# An antibody Fv at the strand edge and helix of a BON domain-containing protein

The starting design is an antibody Fv modelled against a BON domain-containing protein from the Terrabacteria group. Its VH domain spans a strand of the target and the neighbouring helix.

Target sequence: MPNPRRLYTIRIAGRLGATALSAFPSMACELRGSETVLTGRLEDRSALFGVLAQIEALDLDLVELRCVGSRARSPESGHDHSPDCG

Starting design: VH: QVQLQESGPGLVKPSETLSVTCTVSGGSDSIYWYVWGWIRQPPGKGLEWIGSILAAVITSYNPSLKSRVTISVDTSKNQFSLKLSSVTAADTAVYYCARLGNEDGEEMVISHRSAFEHWGQGTLVTVSS VL: DIQMTQSPSTLSASVGDSVTITCRASQSDIDNLAWYQQKPGKAPKLLIYKIDELLSGVPSRFSGSGSGTEFTLTISSLQPDDFATYYCQQNGYYPYTFGQGTKLEIK

Predicted starting complex, target first:
């Protein structure tokens, strides 16, 4: 089972403007309705917590944090893996 | 599966700080991958959400309590704690710790739009002279 | 803050009855709501989340419905174990707010 680099998706309530988005230079931004979606590959847990700390510092409303590429699905071929995004 | 248990002093003097700790056991995942909350219930009354902490980093507090409340995590002990400062008799309540359920149940997805699926049994804290 | 108001405050019923508890929100954009059961001296127990999703292991005689500002918990064919206090909670927006509770008593 390959272990691809960790890809994170973060949904934030509200449509962030350019100033707020400048706080997340490592993340690609997509505006989706009344939300902002940040997506990025982060090297380790320290990088993830840095993004979360910035969200906290800006008092943003984090709706969802997802680790993409984890093996979180009900496995049909593998029972060897629970999700591991850390 | 996951089990939560509150602990702390059952009696606190007015104007002091109320402190309750939730010890988490029985789960397979680190405390980082969930939303953990504190809810209280004054005797004979309804439930009040105090606050939550997401991924050990992002805190959200009830505005009615925000100036007096702190939620923190001790990852080495698999614990998270509530501190409520400057207490009065109105803060007498059963204090519950709780965890939101996973939205999908199949993947590491953390969302504040889940419901509190897992609860401790609660601890009564009385504010009295 | 979104205020949640439950009705009735107290409900008397017999085993075998069907009952409905109503929860009304102060705002019309509620899209996420949970129902909890609580017995004396015990923590609340989650029954229903996302308005109408029954938690695994909860008997199918419990059901939830609603939209907008009005939501209901229906308990069909009441069993002795169902006599408890029930709370709704909106959990789509901070701060999370609970209804004041409905006590279901045996008649």
């Amino acid at each position: 089972m390959p272990n691809p680099r960790r890809l994170y998706t973060i949904r934030i309530a509200g449509r962030l403007g350019a100033t707020a988005l400048s706080a997340f230079p490592s993340m690609a931004c997509e505006l989706r309705g009344s939300e902002t979606v940040l997506t990025g590959r982060l090297e380790d847990r320290s990088a993830l917590f840095g993004v979360l700390a910035q969200i906290e510092a800006l008092d943003l409303d984090l709706v969802e944090l997802r680790c993409v590429g984890s093996r979180a699905r009900s496995p049909e071929s593998g029972h060897d893996h629970s999700p591991d995004c850390g | 599966q996951v089990q939560l248990q509150e602990s702390g002093p059952g009696l606190v003097k007015p104007s002091e700080t109320l402190s309750v700790t939730c010890t988490v056991s029985g789960g397979s995942d680190s405390i980082y991958w969930y939303v953990w909350g504190w809810i209280r219930q004054p005797p004979g009354k309804g439930l009040e959400w105090i606050g939550s902490i997401l991924a050990a980093v992002i805190t959200s507090y009830n505005p009615s309590l925000k100036s007096r409340v702190t939620i923190s995590v001790d990852t080495s002990k698999n614990q998270f704690s509530l501190k409520l400062s400057s207490v009065t008799a109105a803060d007498t309540a059963v204090y519950y710790c709780a965890r939101l359920g996973n939205e999908d149940g199949e993947e590491m997805v953390i969302s504040h739009r889940s419901a509190f699926e897992h609860w401790g049994q609660g601890t009564l804290v009385t504010v009295s002279s | 803050d979104i205020q949640m108001t439950q009705s009735p405050s107290t409900l008397s019923a017999s085993v075998g009855d069907s009952v409905t508890i109503t929860c009304r929100a102060s705002q019309s954009d509620i899209d996420n709501l949970a129902w909890y059961q609580q017995k004396p001296g015990k923590a609340p127990k989650l029954l229903i989340y996302k308005i109408d999703e029954l938690l695994s292991g909860v008997p199918s005689r419990f059901s939830g419905s609603g939209s907008g500002t009005e939501f209901t918990l229906t308990i069909s064919s009441l069993q002795p174990d169902d006599f408890a206090t029930y709370y709704c909670q909106q959990n789509g927006y901070y701060p999370y707010t609970f209804g004041q509770g409905t006590k279901l008593e045996i008649k």

Residues are numbered sequentially along each chain, not by an antibody scheme. CDR-H3 runs beside the strand, where VH M108, I110 and H112 form backbone hydrogen bonds with target C67, L65 and V63. CDR-H1 and CDR-H2 cover a hydrophobic patch that includes target L48, F49, L52 and I55 on the helix and L62 just beyond it.

Nothing here is measured in a laboratory: the structures are predicted, and each effect is judged by computation. Every trial starts from the baseline, the best design up to that point.

## The CDR-H3 strand and the adjoining hydrophobic patch

Trial 1 makes the replacement VH E107W in CDR-H3, where the glutamate forms a salt bridge with target R66. For binding to the target, E107W is predicted to be detrimental. The tryptophan rests against target R71 and S82, the salt bridge is gone, and VH M108 loses touch with target P83. A bulky ring lying on a loop seems a poor exchange for the charge pair, and the baseline stands.

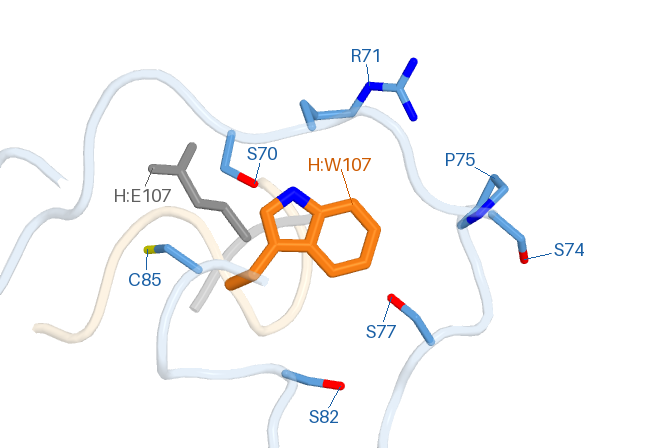
VH E107W is shown with the old side chain in gray, the new one in orange and target residues, including R71 and S82, in blue. Throughout, dashed lines are the polar contacts of just the one model drawn; the text counts only contacts that most of the models share.

Trial 2 tests VH A55I in CDR-H2, where the alanine only grazes target F49 and L52. Under A55I, the predicted affinity hardly moves. The isoleucine reaches both residues and target L65, while VH M108 again parts from target P83. The gain and loss may offset each other, and the replacement is not kept.

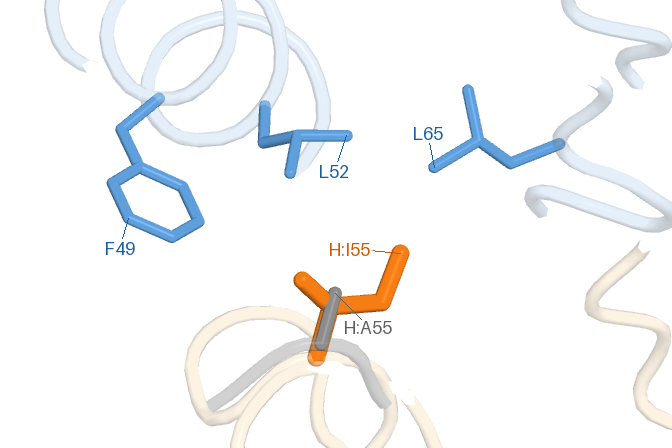
VH A55I is shown with target F49, L52 and L65.

Trial 3 introduces VH I110R in the middle of the CDR-H3 strand. The isoleucine holds target L65 through both backbone hydrogen bonding and side-chain contact. For the I110R variant, predicted binding deteriorates sharply. The complex cannot be placed reliably, so no new contacts can be described. A likely reason is that arginine brings a charge into a nonpolar site, where shedding its water is costly. I110 stays.

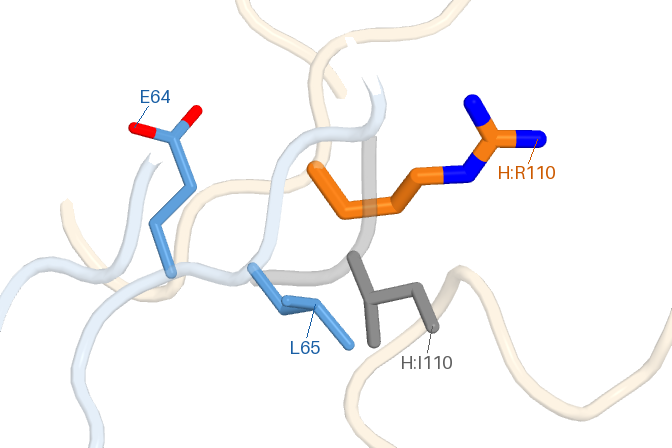
VH I110R is shown with target E64 and L65.

Trial 4 makes VH E107D, shortening the side chain that pairs with target R66 by one methylene. In the model, E107D appears to boost binding, and it enters the baseline. The aspartate keeps the salt bridge, lies against target R66 and V68, and hydrogen-bonds to the backbone of target G69. VH M108 also gains contact with target R71. The shorter acid probably holds its charge where it can serve both the arginine and the backbone, with less flexibility to give up.

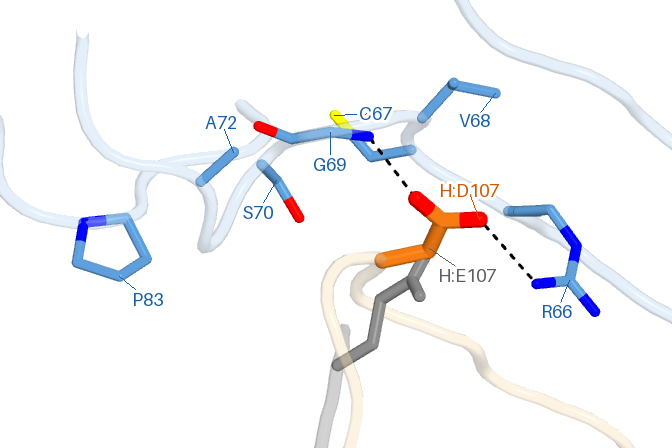
VH E107D is shown with target R66, V68, G69 and their neighbours.

## The helix face and the ends of the paired strand

Trial 5 tries VH V57I in CDR-H2, where the valine sits on target F49 and L52. For binding to the target, V57I is computed to be neutral. The isoleucine touches the same pair, and VH Y32 loses contact with target R45. The extra carbon apparently finds nothing new to cover, so the valine remains.

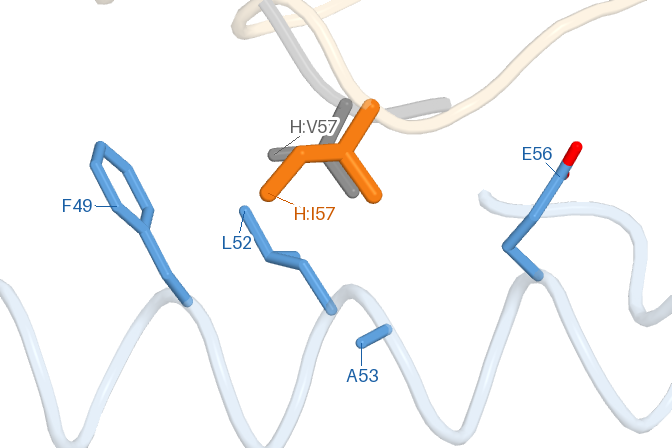
VH V57I is shown with target F49, L52, A53 and E56.

Trial 6 makes VH H112M at one end of the paired strand, where the histidine touches target V63 and bonds to its backbone. Under H112M, the predicted affinity moves upward, and the replacement is carried forward. The methionine retains only the backbone bond. Elsewhere, VH L54 reaches target L65 and framework residue VH K66 forms a salt bridge with target D59, while VH Y32 leaves target R45. The local contacts do not explain the gain, which may come from a small resettling of the Fv.

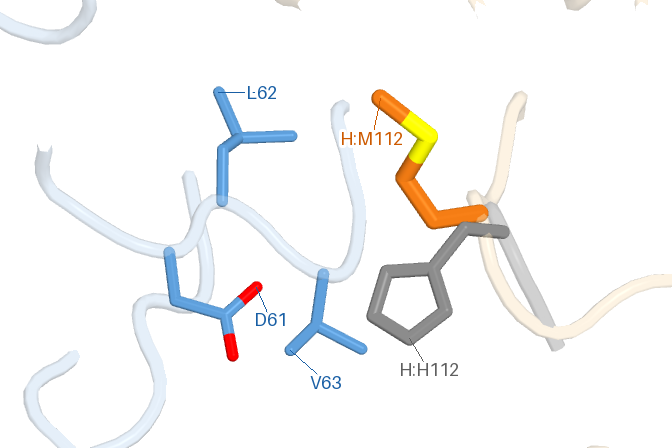
VH H112M is shown with target D61, L62 and V63.

Trial 7 tests VH Y32F, removing the hydroxyl from a CDR-H1 ring that leans on target F49. For the Y32F variant, modelled binding persists essentially unchanged. The phenylalanine meets target R45, L48 and L52 instead, and the bridge from VH K66 to target D59 is lost. The hydroxyl seems dispensable, but the baseline keeps its tyrosine.

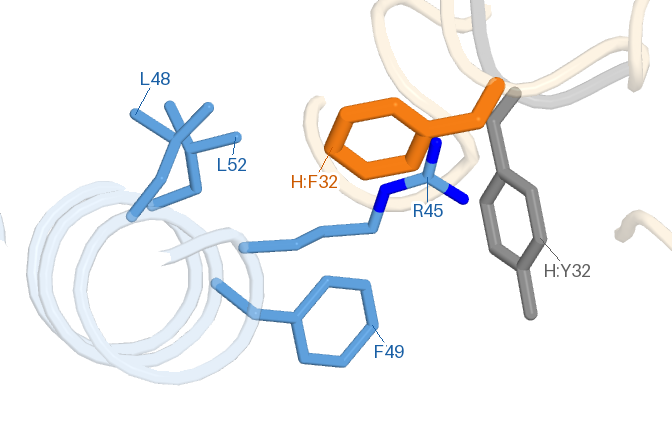
VH Y32F is shown with target R45, L48, F49 and L52.

Trial 8 places VH M108L at the other end of the strand. The methionine makes backbone hydrogen bonds to target C67 and S70 and touches target C85. In the prediction, M108L appears to be neutral. The leucine preserves these contacts and adds target P83. The backbone bonds probably matter more than the choice between two similar nonpolar side chains, and M108 is retained.

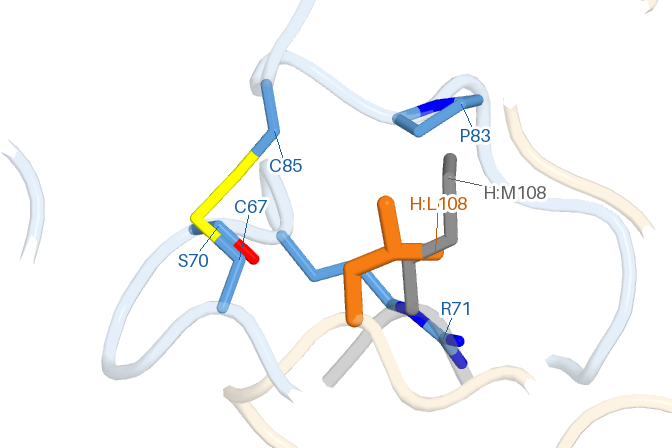
VH M108L is shown with target C67, S70, R71, P83 and C85.

Trial 9 combines VH Y32I with VH S111Y. The tyrosine at 32 contacts target F49, while the serine touches target E64 and hydrogen-bonds to the backbone of target V63. For binding to the target, the pair is predicted to be neutral, and it is not adopted. VH I32 meets target R45 and F49, and VH Y111 lies on target V63 without the hydrogen bond. Among other shifts, VH R113 gains a salt bridge with target D61, while VH L54 loses target L62 and L65. Gains and losses may balance, although neither replacement is isolated.

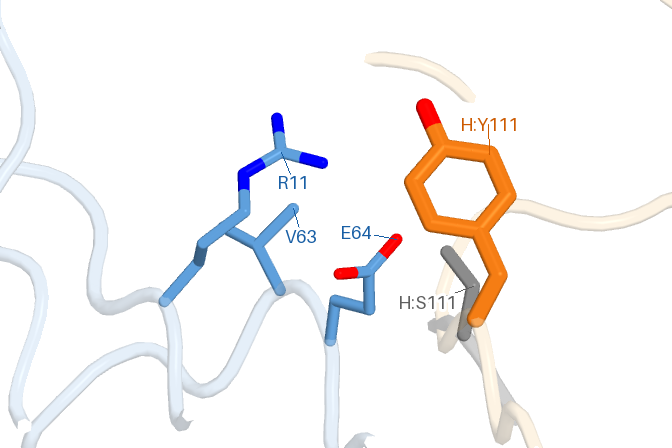
VH S111Y is shown with target R11, V63 and E64.

## Side chains along the strand and the flanking loops

Trial 10 makes VH V109I, at a CDR-H3 valine lying against target E64 and R66. Under V109I, the computed affinity stays about level. The isoleucine has the same partners, whose charged side chains presumably offer little further nonpolar surface. The baseline keeps V109.

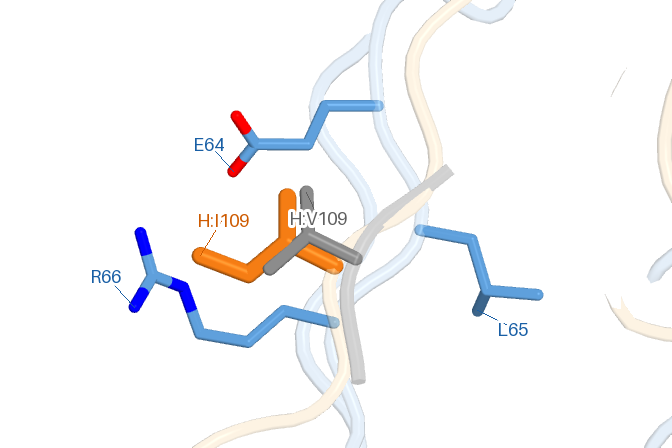
VH V109I is shown with target E64, L65 and R66.

Trial 11 introduces VH I58K in CDR-H2, where the isoleucine nestles among target L52, I55, E56 and L62. For the I58K variant, binding is predicted to deteriorate, and the replacement is dropped. The lysine merely brushes target L60 and L62. VH T59 loses its backbone hydrogen bond to target E56, and VH L54 loses target L65. A new salt bridge from VH E103 to target R71 does not make up the difference. The charged side chain probably withdraws from a hydrophobic site and leaves it unfilled.

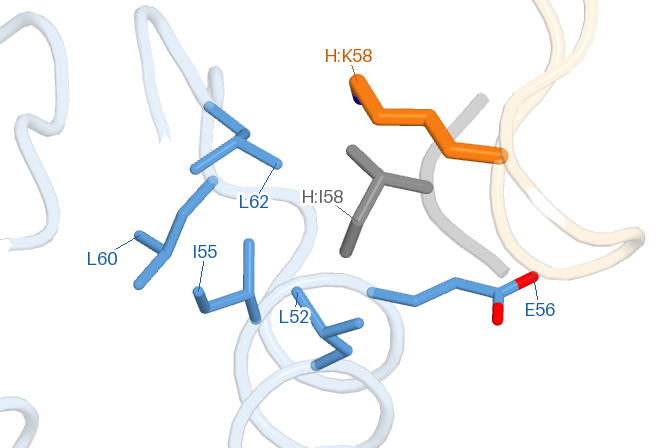
VH I58K is shown with target L52, I55, E56, L60 and L62.

Trial 12 joins VH Y32W to VH E106V. The tyrosine rests on target F49, and the CDR-H3 glutamate pairs its backbone with those of target S70 and R71. In the model, the combination appears to be neutral, and neither replacement is kept. The tryptophan covers target R45 and F49, and the valine maintains the backbone bonds. This suggests that position 106 works mainly through its backbone, while position 32 accepts various large hydrophobic groups.

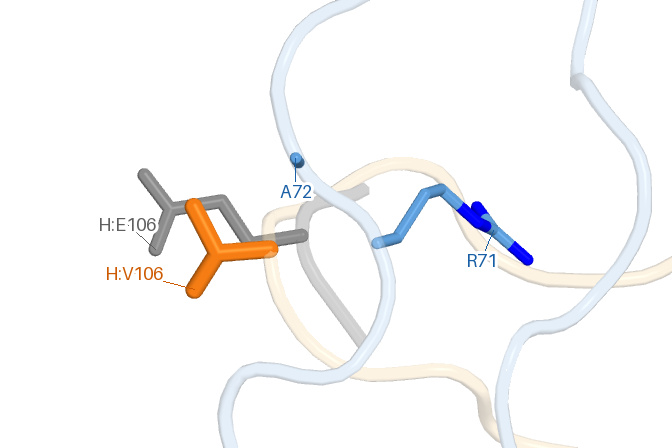
VH E106V is shown with target R71 and A72.

## The charged rim and the nonpolar centre

Trial 13 pairs VH D107G with VL Y94R in CDR-L3. The aspartate engages target R66, V68 and G69, whereas the tyrosine scarcely reaches target D61. For binding to the target, the pair is computed to be neutral, leaving the baseline as it is. The glycine gives up the aspartate's interactions and only skims target C67 and R71, while VL R94 forms a salt bridge with target D61. Nonpolar contacts also shift, with VH M112 taking over from VH L54 at target L62. One salt bridge may compensate for the other, but the separate effects are unknown.

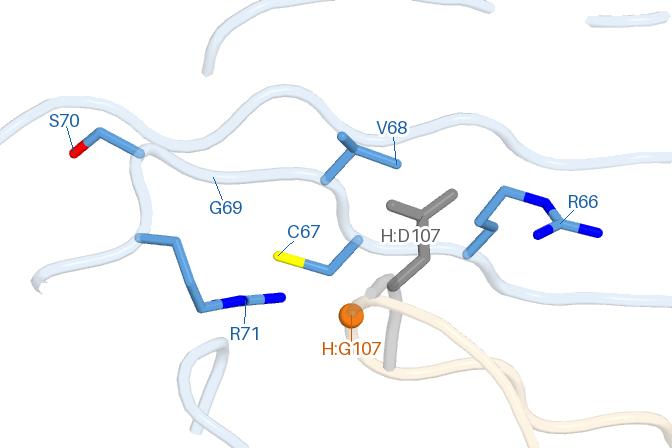
VH D107G is shown with the target segment from R66 to R71.

Trial 14 combines VH L54T in CDR-H2 with VH I110T. Both original side chains press on target L65, and the leucine also touches target L62. Under these replacements, the predicted affinity moves steeply downward, and both are discarded. No dependable bound arrangement emerges. Smaller, more polar threonines probably cover the hydrophobic centre poorly. That agrees with I110R, though the loss here cannot be assigned to either position alone.

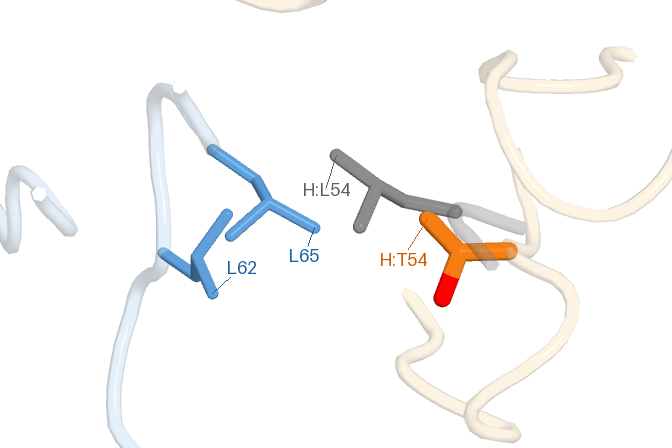
VH L54T is shown with target L62 and L65, with the variant laid onto the baseline's pose.

Trial 15 combines VH S30D in CDR-H1 with VH I58V. The serine has no consistent target contact, and the isoleucine touches target L52, I55, E56 and L62. For this variant, predicted binding improves, and it becomes the baseline. VH D30 forms a salt bridge with target R45, while VH V58 keeps the nonpolar partners and VH T59 takes up the contact with target E56. VH S111 slips away from target E64. The new charge pair plausibly helps, and valine preserves the hydrophobic fit that lysine loses, but neither replacement can be credited alone.

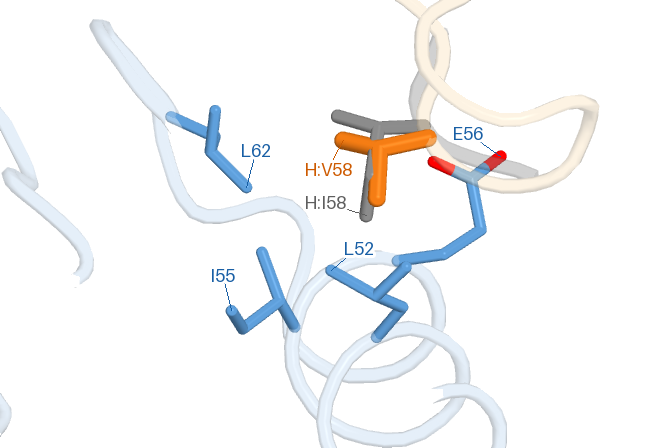
VH I58V is shown with target L52, I55, E56 and L62.

## The interface as a whole

The best design carries VH S30D, I58V, E107D and H112M, with VL unchanged. It is predicted to bind far better than the starting design, and its interface is modelled with confidence.

Final design: VH: QVQLQESGPGLVKPSETLSVTCTVSGGSDDIYWYVWGWIRQPPGKGLEWIGSILAAVVTSYNPSLKSRVTISVDTSKNQFSLKLSSVTAADTAVYYCARLGNEDGEDMVISMRSAFEHWGQGTLVTVSS VL: DIQMTQSPSTLSASVGDSVTITCRASQSDIDNLAWYQQKPGKAPKLLIYKIDELLSGVPSRFSGSGSGTEFTLTISSLQPDDFATYYCQQNGYYPYTFGQGTKLEIK

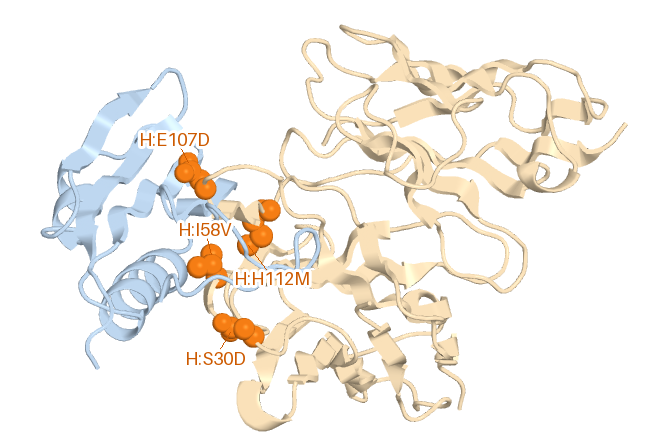
The final complex is shown with the target in pale blue, the binder in pale orange and the side chains that differ from the start as orange spheres.

The predictions favor a binder that pairs its backbone with the target strand at V63, L65 and C67 and covers the adjoining patch with aliphatic side chains. Here that means isoleucine at VH 110, probably leucine at VH 54, and valine or isoleucine at VH 58. Methionine is preferred to histidine at VH 112, for reasons the contacts leave open.

At the rim, they favor a short acid at VH 107 facing target R66, and possibly another at VH 30 facing target R45. VH 32, 55, 57, 108 and 109 tolerate the hydrophobic alternatives tried, with no predicted gain. The changes they disfavor are a positive charge at VH 58 or 110, small polar residues at VH 54 and 110 together, and a bulky aromatic in place of the acid at VH 107.